Side-chain changes in a nanobody against a SnoaL-like domain-containing protein

The target was a SnoaL-like domain-containing protein: MDPTRAAVEAHWRTSESGDSEAEHAIYSDDAILDYPQSGERFRGRTTIAAQRGGHPAERDFTVLRIVGSGNLWVSECIITYDGVPTYSVSVMEFAQEKVVHETQYFATTFGAPAWRIAIAEPMPGRRIEKA

The starting nanobody, numbered sequentially along its chain, was the first baseline: QVQLQESGGGLVQPGSSLRLSCAASGFTFKDTHMHWVRQAPGKGPEWVSSIYARRGKINYATSVKGRFSISRDNPSKTLYLQMNSLRPEDSAVYYCAAYFRIPGPSGDSYIEYRGQGTQVTVSS

A model of the two together, with the target as the first chain:
């Protein structure tokens, strides 16, 4: 297994278990975390860990897919906040085997709009949630 | 009315232990995630630890992991923080906190409630 893939997998496993030190070991000291949807930037591993560790909701993580090679890796996850699912995409840029920049997107679920439902088919194991 | 009251702080030497308590009332304690936050003079608030109600997950800040232990007793509506191997940098006012969700059209926000705090001073 690619050592970088193993590090990304360990990051999500330790996020799920609540081991903050292990969760954040993937980051360089001066790593940057961006949330483009809110315009927030968190600079430094300590700040990234602090803003995650005190989250008001109980979080659960399910990894859907990890793809990447070299220094660019993308994880697709479902993060459940007190049982409410949110889809997330984390784009991780590596240098010297540590994440130096992560960009993370979060999306709430939404219903399928009527104007296109007739040409959609359900994803495997899913039902289409109508609007 | 939500009420939180911290106790158990004091002046101790490095390496000592203290156990903080937080008495809670005015909400369904057993269903509420609880947190410890501390604030040293001239610094912003620093998250310390969380204990979650639904699945019982526990998180610690890196600076306290292995030394501090959070727990709760739901029947007595009391939150605890066992602090071992105390260091001078642990000196702060310690607050227990609860957050309540406010649903909104642009997403969720939270109202924070915290107590008056209890002073912990670690000095040689």
């Amino acid at each position: 297994m690619d050592p970088t893939r193993a590090a990304v997998e360990a990051h999500w496993r330790t996020s799920e278990s609540g081991d903050s030190e292990a969760e954040h070991a993937i980051y360089s000291d001066d790593a940057i975390l961006d949330y483009p949807q809110s315009g927030e930037r968190f600079r430094g591993r300590t700040t990234i860990a602090a803003q995650r560790g005190g989250h008001p909701a109980e979080r659960d993580f399910t990894v859907l897919r990890i793809v990447g090679s070299g220094n660019l890796w993308v994880s697709e996850c479902i993060i459940t906040y007190d049982g409410v699912p949110t889809y997330s995409v984390s784009v991780m840029e590596f240098a010297q085997e540590k994440v130096v920049h992560e960009t993370q997107y979060f999306a709430t679920t939404f219903g399928a709009p009527a104007w296109r439902i007739a040409i959609a088919e359900p994803m495997p194991g899913r039902r289409i949630e109508k609007a | 009315q939500v009420q939180l009251q911290e106790s158990g702080g004091g002046l101790v030497q490095p390496g000592s232990s203290l156990r903080l308590s937080c008495a809670a009332s005015g909400f369904t304690f057993k269903d509420t995630h609880m947190h410890w936050v501390r604030q040293a003079p001239g610094k912003g608030p620093e998250w310390v630890s969380s204990i979650y109600a639904r699945r019982g997950k526990i998180n610690y800040a890196t600076s306290v992991k292995g030394r501090f232990s959070i727990s709760r007793d739901n029947p007595s509506k009391t939150l605890y923080l066992q602090m071992n191997s105390l260091r001078p940098e642990d000196s702060a006012v310690y607050y227990c906190a609860a957050y309540f969700r406010i649903p909104g059209p642009s997403g969720d926000s939270y109202i924070e409630y915290r107590g008056q705090g209890t002073q912990v001073t670690v000095s040689s």

All structures and binding effects described here were predicted by computation, not measured.

The first variant, G56→E in the binder's CDR2, made the modelled interaction much weaker. G56 had formed a backbone hydrogen bond to target E58, whereas the variant could not be placed reliably. The added carboxylate was probably repelled by E58 and its acidic neighbours.

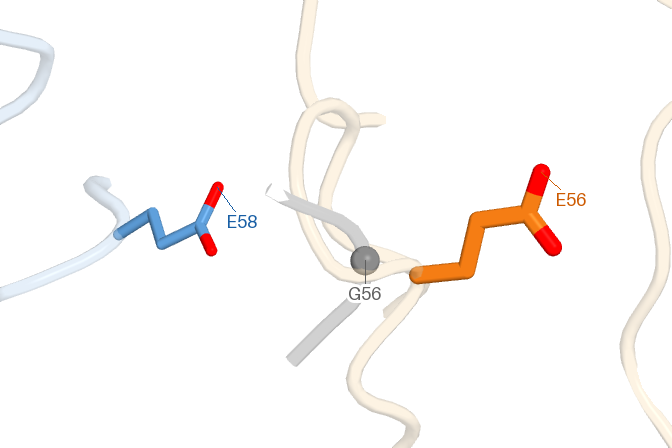
G56→E beside target E58, with the old side chain gray, the new one orange and target residues blue. Dashes in these pictures mark polar contacts in a single prediction; the text follows the consensus of the predictions, so the two can differ.

With S50→N, also in CDR2, the modelled interaction got weaker. Serine had only grazed target G53 and G54, both in a helix. There may have been too little room for the larger amide, although the variant's pose was too uncertain to tell.

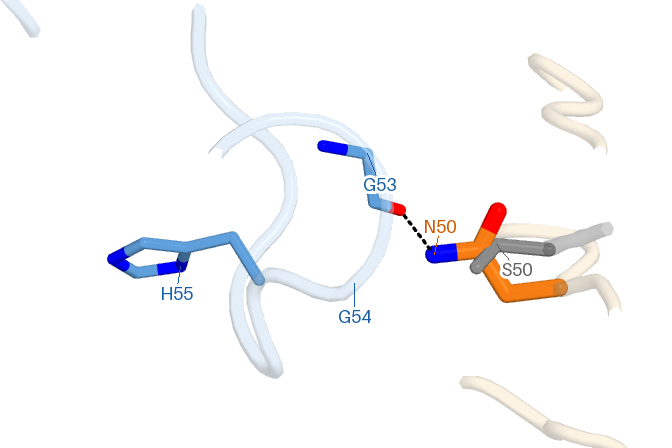
S50→N with target G53, G54 and H55.

H33→R in CDR1 weakened the modelled interaction greatly. Histidine had rested against target A57 and D82 and hydrogen-bonded to the latter. Arginine might seem a natural partner for aspartate, but no dependable pose emerged, suggesting that its length suited the site poorly.

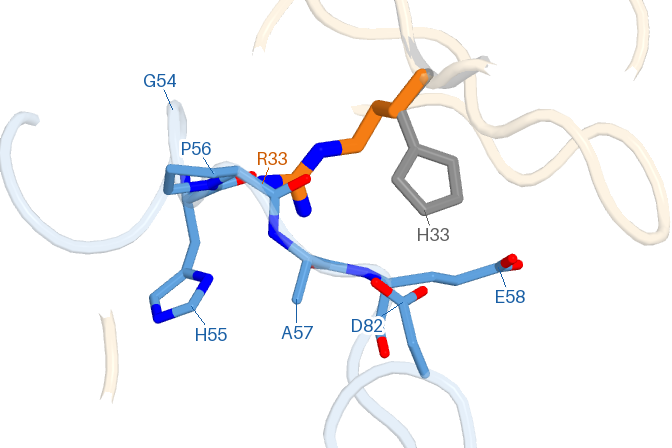
H33→R laid onto the earlier design's pose, with target G54 through E58 and D82.

The CDR2 change K57→Y gave a weaker modelled interaction. Lysine had formed salt bridges with target E16 and D60, hydrogen-bonded to the backbone of E16 and R59, and lain against E58. The variant's placement was uncertain, but neutral tyrosine cannot form those salt bridges, a likely reason for the loss.

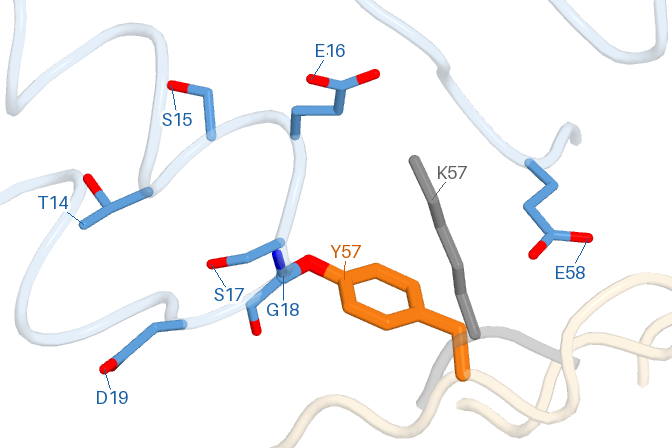
K57→Y with target T14 through D19 and E58.

H33→N made the modelled interaction much stronger. Asparagine gave up histidine's packing against target A57 and D82, kept a hydrogen bond to D82 and added one to the backbone of target P56. Elsewhere, binder H35 settled against P56 and binder R54 against D82. A compact polar side chain apparently allowed a closer fit than histidine or arginine. This variant became the baseline.

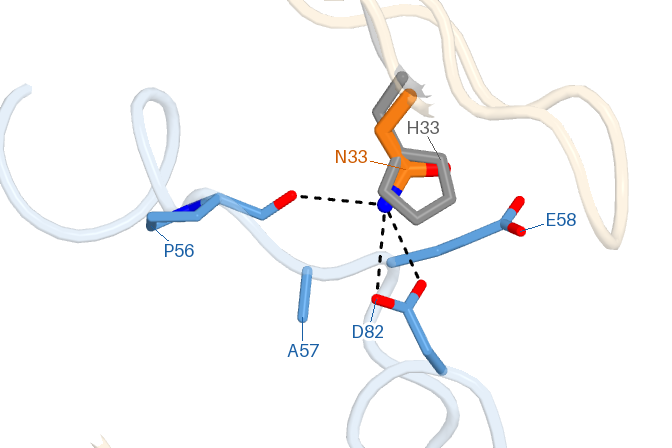
H33→N with target P56, A57, E58 and D82.

On that background, G56→D weakened the modelled interaction. Aspartate made no lasting contact, and the backbone hydrogen bonds from binder positions 54, 56 and 57 to target E58 disappeared, as did the packing of binder R55 against target D60. As with glutamate, a negative charge seemed to disturb CDR2 along this acidic stretch.

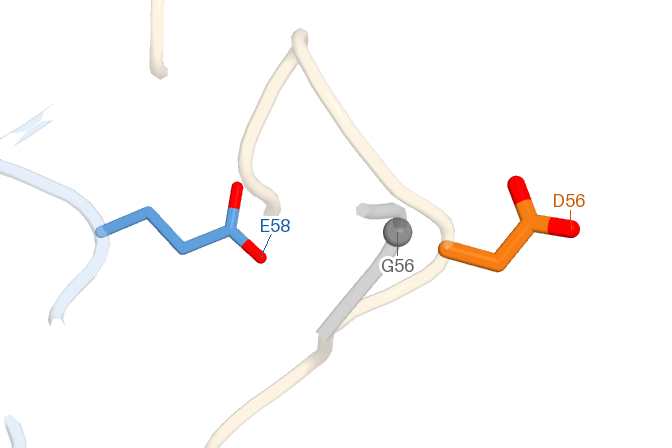
G56→D beside target E58.

Y99→T in CDR3 left the modelled interaction about the same. Threonine touched target P56, as tyrosine had, and added a hydrogen bond to its backbone, while binder Y110 gained contact with target H55 and A57. The aromatic ring thus appeared dispensable, but the new contacts brought no net benefit, and the baseline kept Y99.

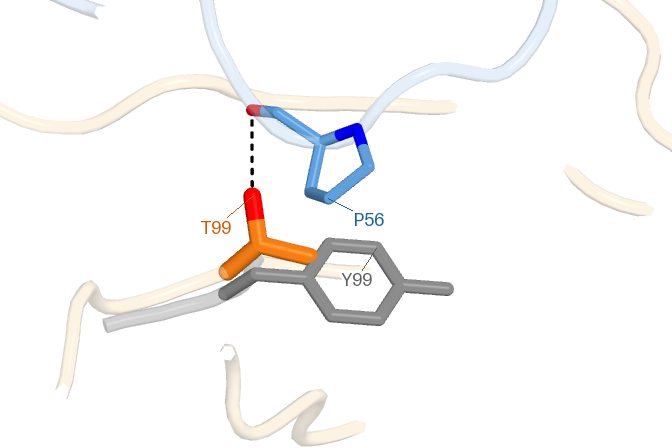
Y99→T beside target P56.

After Y99→E at the same position, the modelled interaction was much weaker. Tyrosine had leaned on target P56, but the glutamate variant had no trustworthy pose. Since the smaller threonine was tolerated, the likelier problem was the cost of burying a charge against proline's nonpolar ring.

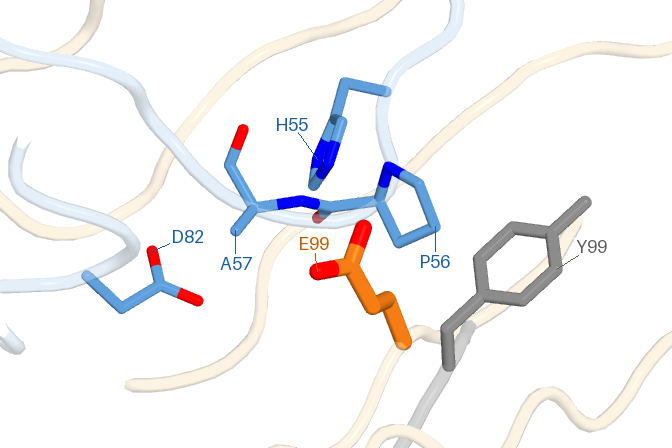
Y99→E laid onto the earlier design's pose, with target H55, P56, A57 and D82.

G107→F in CDR3 strengthened the modelled interaction. Glycine had made no persistent contact, whereas phenylalanine lay against target strand residues Y81, T86 and F106 and loop residue T108. Binder D108 also gained a hydrogen bond to target H55. The target's aromatic rings and threonine methyl groups plausibly offered a good seat for a large hydrophobic side chain. The change was carried forward.

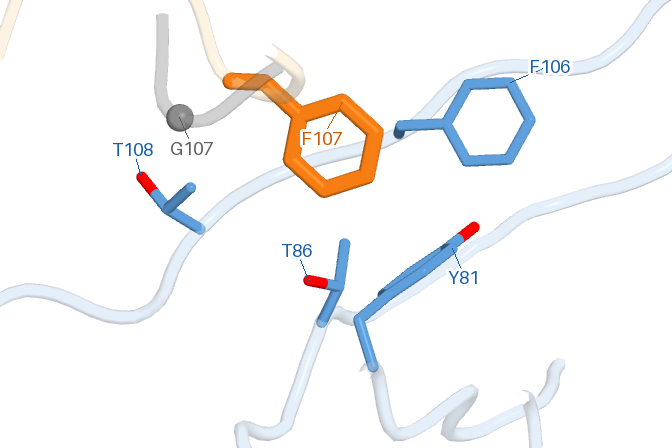
G107→F with target Y81, T86, F106 and T108, the old binder laid onto the new pose.

With P105→S, also in CDR3, the modelled interaction got stronger. Neither residue touched the target consistently, so the contacts did not explain the result. Releasing proline's backbone constraint may have helped the loop settle. S105 joined N33 and F107 in the baseline.

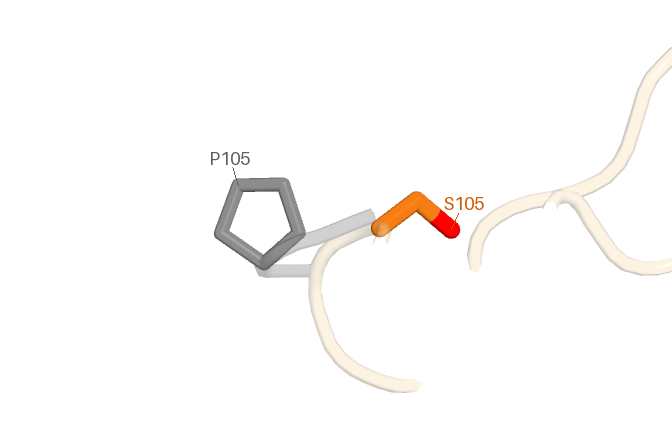
P105→S, with no target residue close enough to be drawn.

F107→P produced a weaker modelled interaction than this baseline. Proline still met target T108 but no longer reached target Y81, T86 or F106. Together with the earlier comparison to glycine, this suggested that the patch rewarded a side chain broad enough to span it.

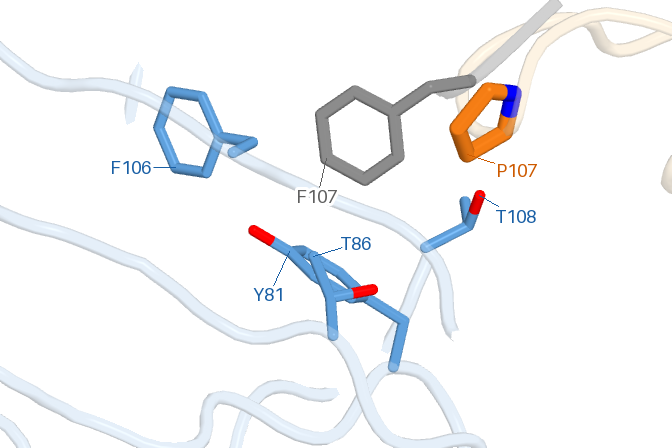
F107→P with target Y81, T86, F106 and T108.

Back in CDR2, Y52→G weakened the modelled interaction. Tyrosine had hydrogen-bonded to the backbone of target H55 and covered A57 and E58, while glycine only brushed E58. Binder R54 lost its packing against target D82, binder Y110 exchanged target H55 for A57 and D82, and binder K65 gained a salt bridge to target D19. These rearrangements apparently could not make up for the missing ring and hydroxyl.

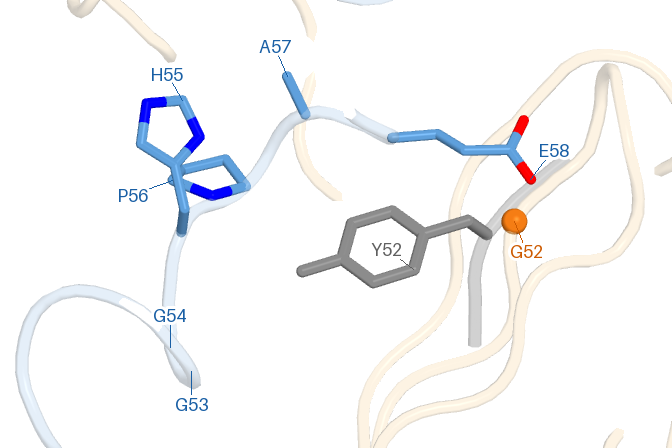
Y52→G with target G53 through E58.

The CDR3 variant Y110→E had a weaker modelled interaction. In the baseline, tyrosine lay against both H55 and P56 of the target, and glutamate retained only P56. A flexible, charged chain was probably a poor substitute for a flat ring beside histidine.

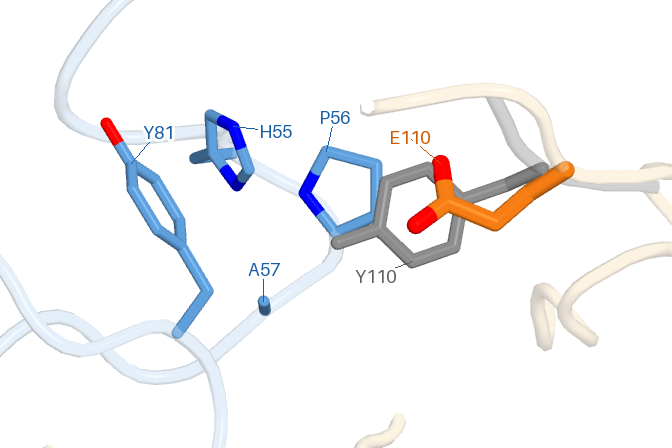
Y110→E with target H55, P56, A57 and Y81.

When H35→I was made in CDR1, the modelled interaction became weaker. Histidine had pressed against target P56, but isoleucine found no stable partner, and binder Y110 lost its contact with target H55. The branched side chain may have fitted less well than the planar one, unsettling nearby packing too.

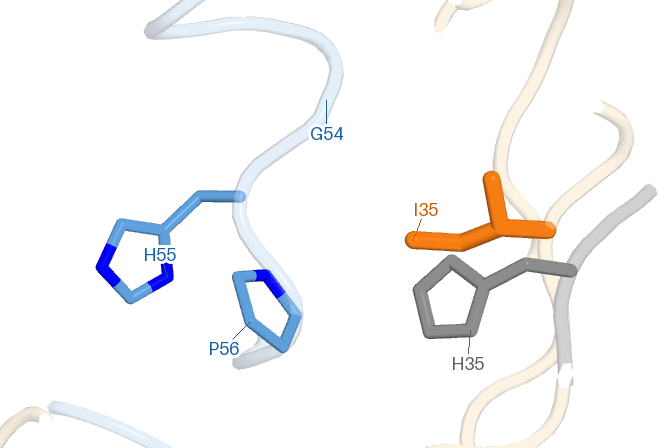
H35→I with target G54, H55 and P56.

Y110→V also weakened the modelled interaction. Like glutamate, valine kept the contact with target P56 and lost the one with target H55. That a charged and a hydrophobic replacement gave the same pattern pointed to tyrosine's reach and aromatic shape, rather than charge alone, as the explanation.

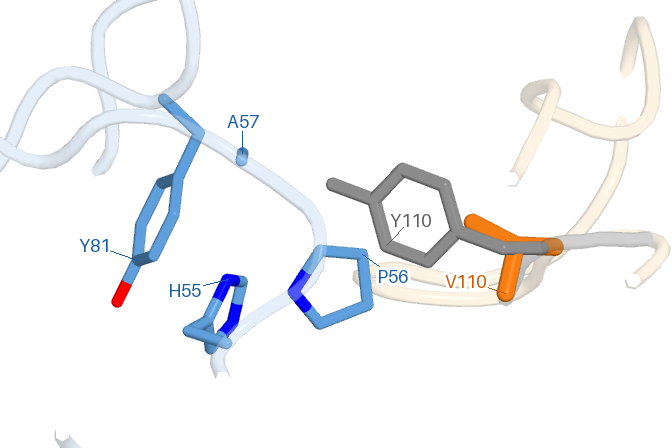
Y110→V with target H55, P56, A57 and Y81.

A53→N in CDR2 left the modelled interaction essentially unchanged. Both residues merely skimmed target E58, so the added amide seemed to find neither a partner nor an obstacle. The baseline kept alanine.

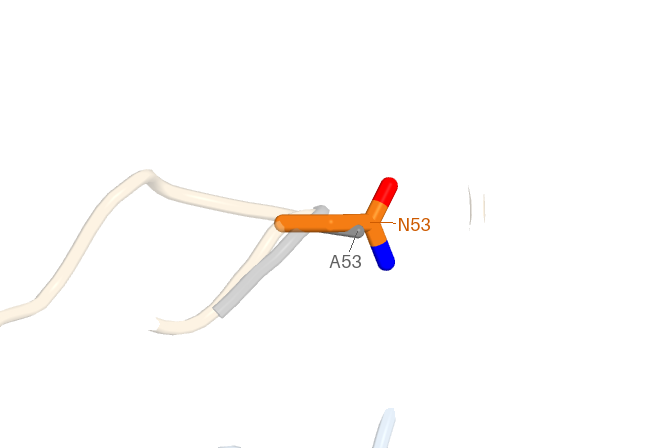
A53→N, with no target residue near enough to be drawn.

With G56→R, the modelled interaction stayed about level. Arginine preserved the backbone hydrogen bond to target E58 but added no salt bridge, and the change was not kept. Although the acidic replacements had been made on earlier baselines, tolerance of so large a residue suggested that their charge had mattered more than their bulk.

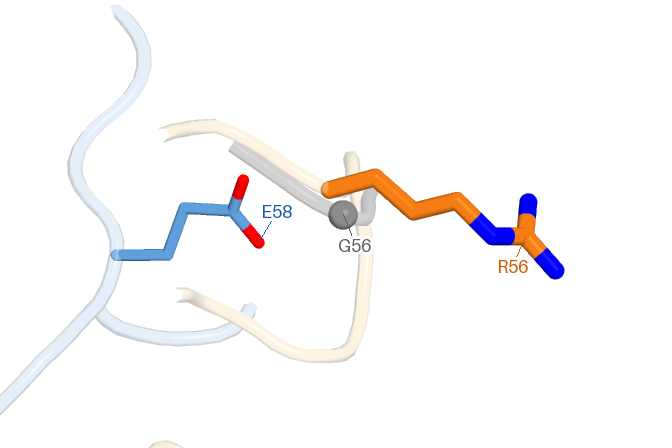
G56→R beside target E58.

The best design overall carried H33→N, P105→S and G107→F. Its interface was predicted with confidence, and its modelled interaction was much stronger than that of the starting nanobody.

Its sequence was: QVQLQESGGGLVQPGSSLRLSCAASGFTFKDTNMHWVRQAPGKGPEWVSSIYARRGKINYATSVKGRFSISRDNPSKTLYLQMNSLRPEDSAVYYCAAYFRIPGSSFDSYIEYRGQGTQVTVSS

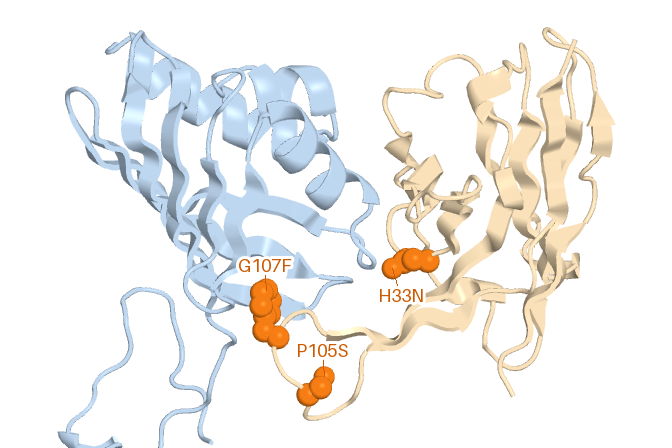
The whole final complex, with the target pale blue, the binder pale orange and side chains that differ from the start as orange spheres.

Taken together, the predictions favored a binder that gripped the target from H55 to D60. Around target H55, P56 and A57, they preferred a compact hydrogen-bonding asparagine at binder position 33, which also reached target D82, and the rings of binder H35, Y52 and Y110. Position 99 accepted tyrosine or threonine. Facing the target's acidic E16, E58 and D60, the favored CDR2 was positively charged, with R54, R55 and K57 supplying salt bridges and backbone hydrogen bonds, though of these only K57 was varied. In CDR3, the predictions favored a large aromatic side chain at 107 to cover target Y81, T86, F106 and T108, and serine over proline at 105.

They disfavored acidic residues at binder positions 56 and 99, arginine at 33, asparagine in place of the small serine at 50, loss of the lysine at 57, and removal of the aromatic rings at 35, 52, 107 and 110.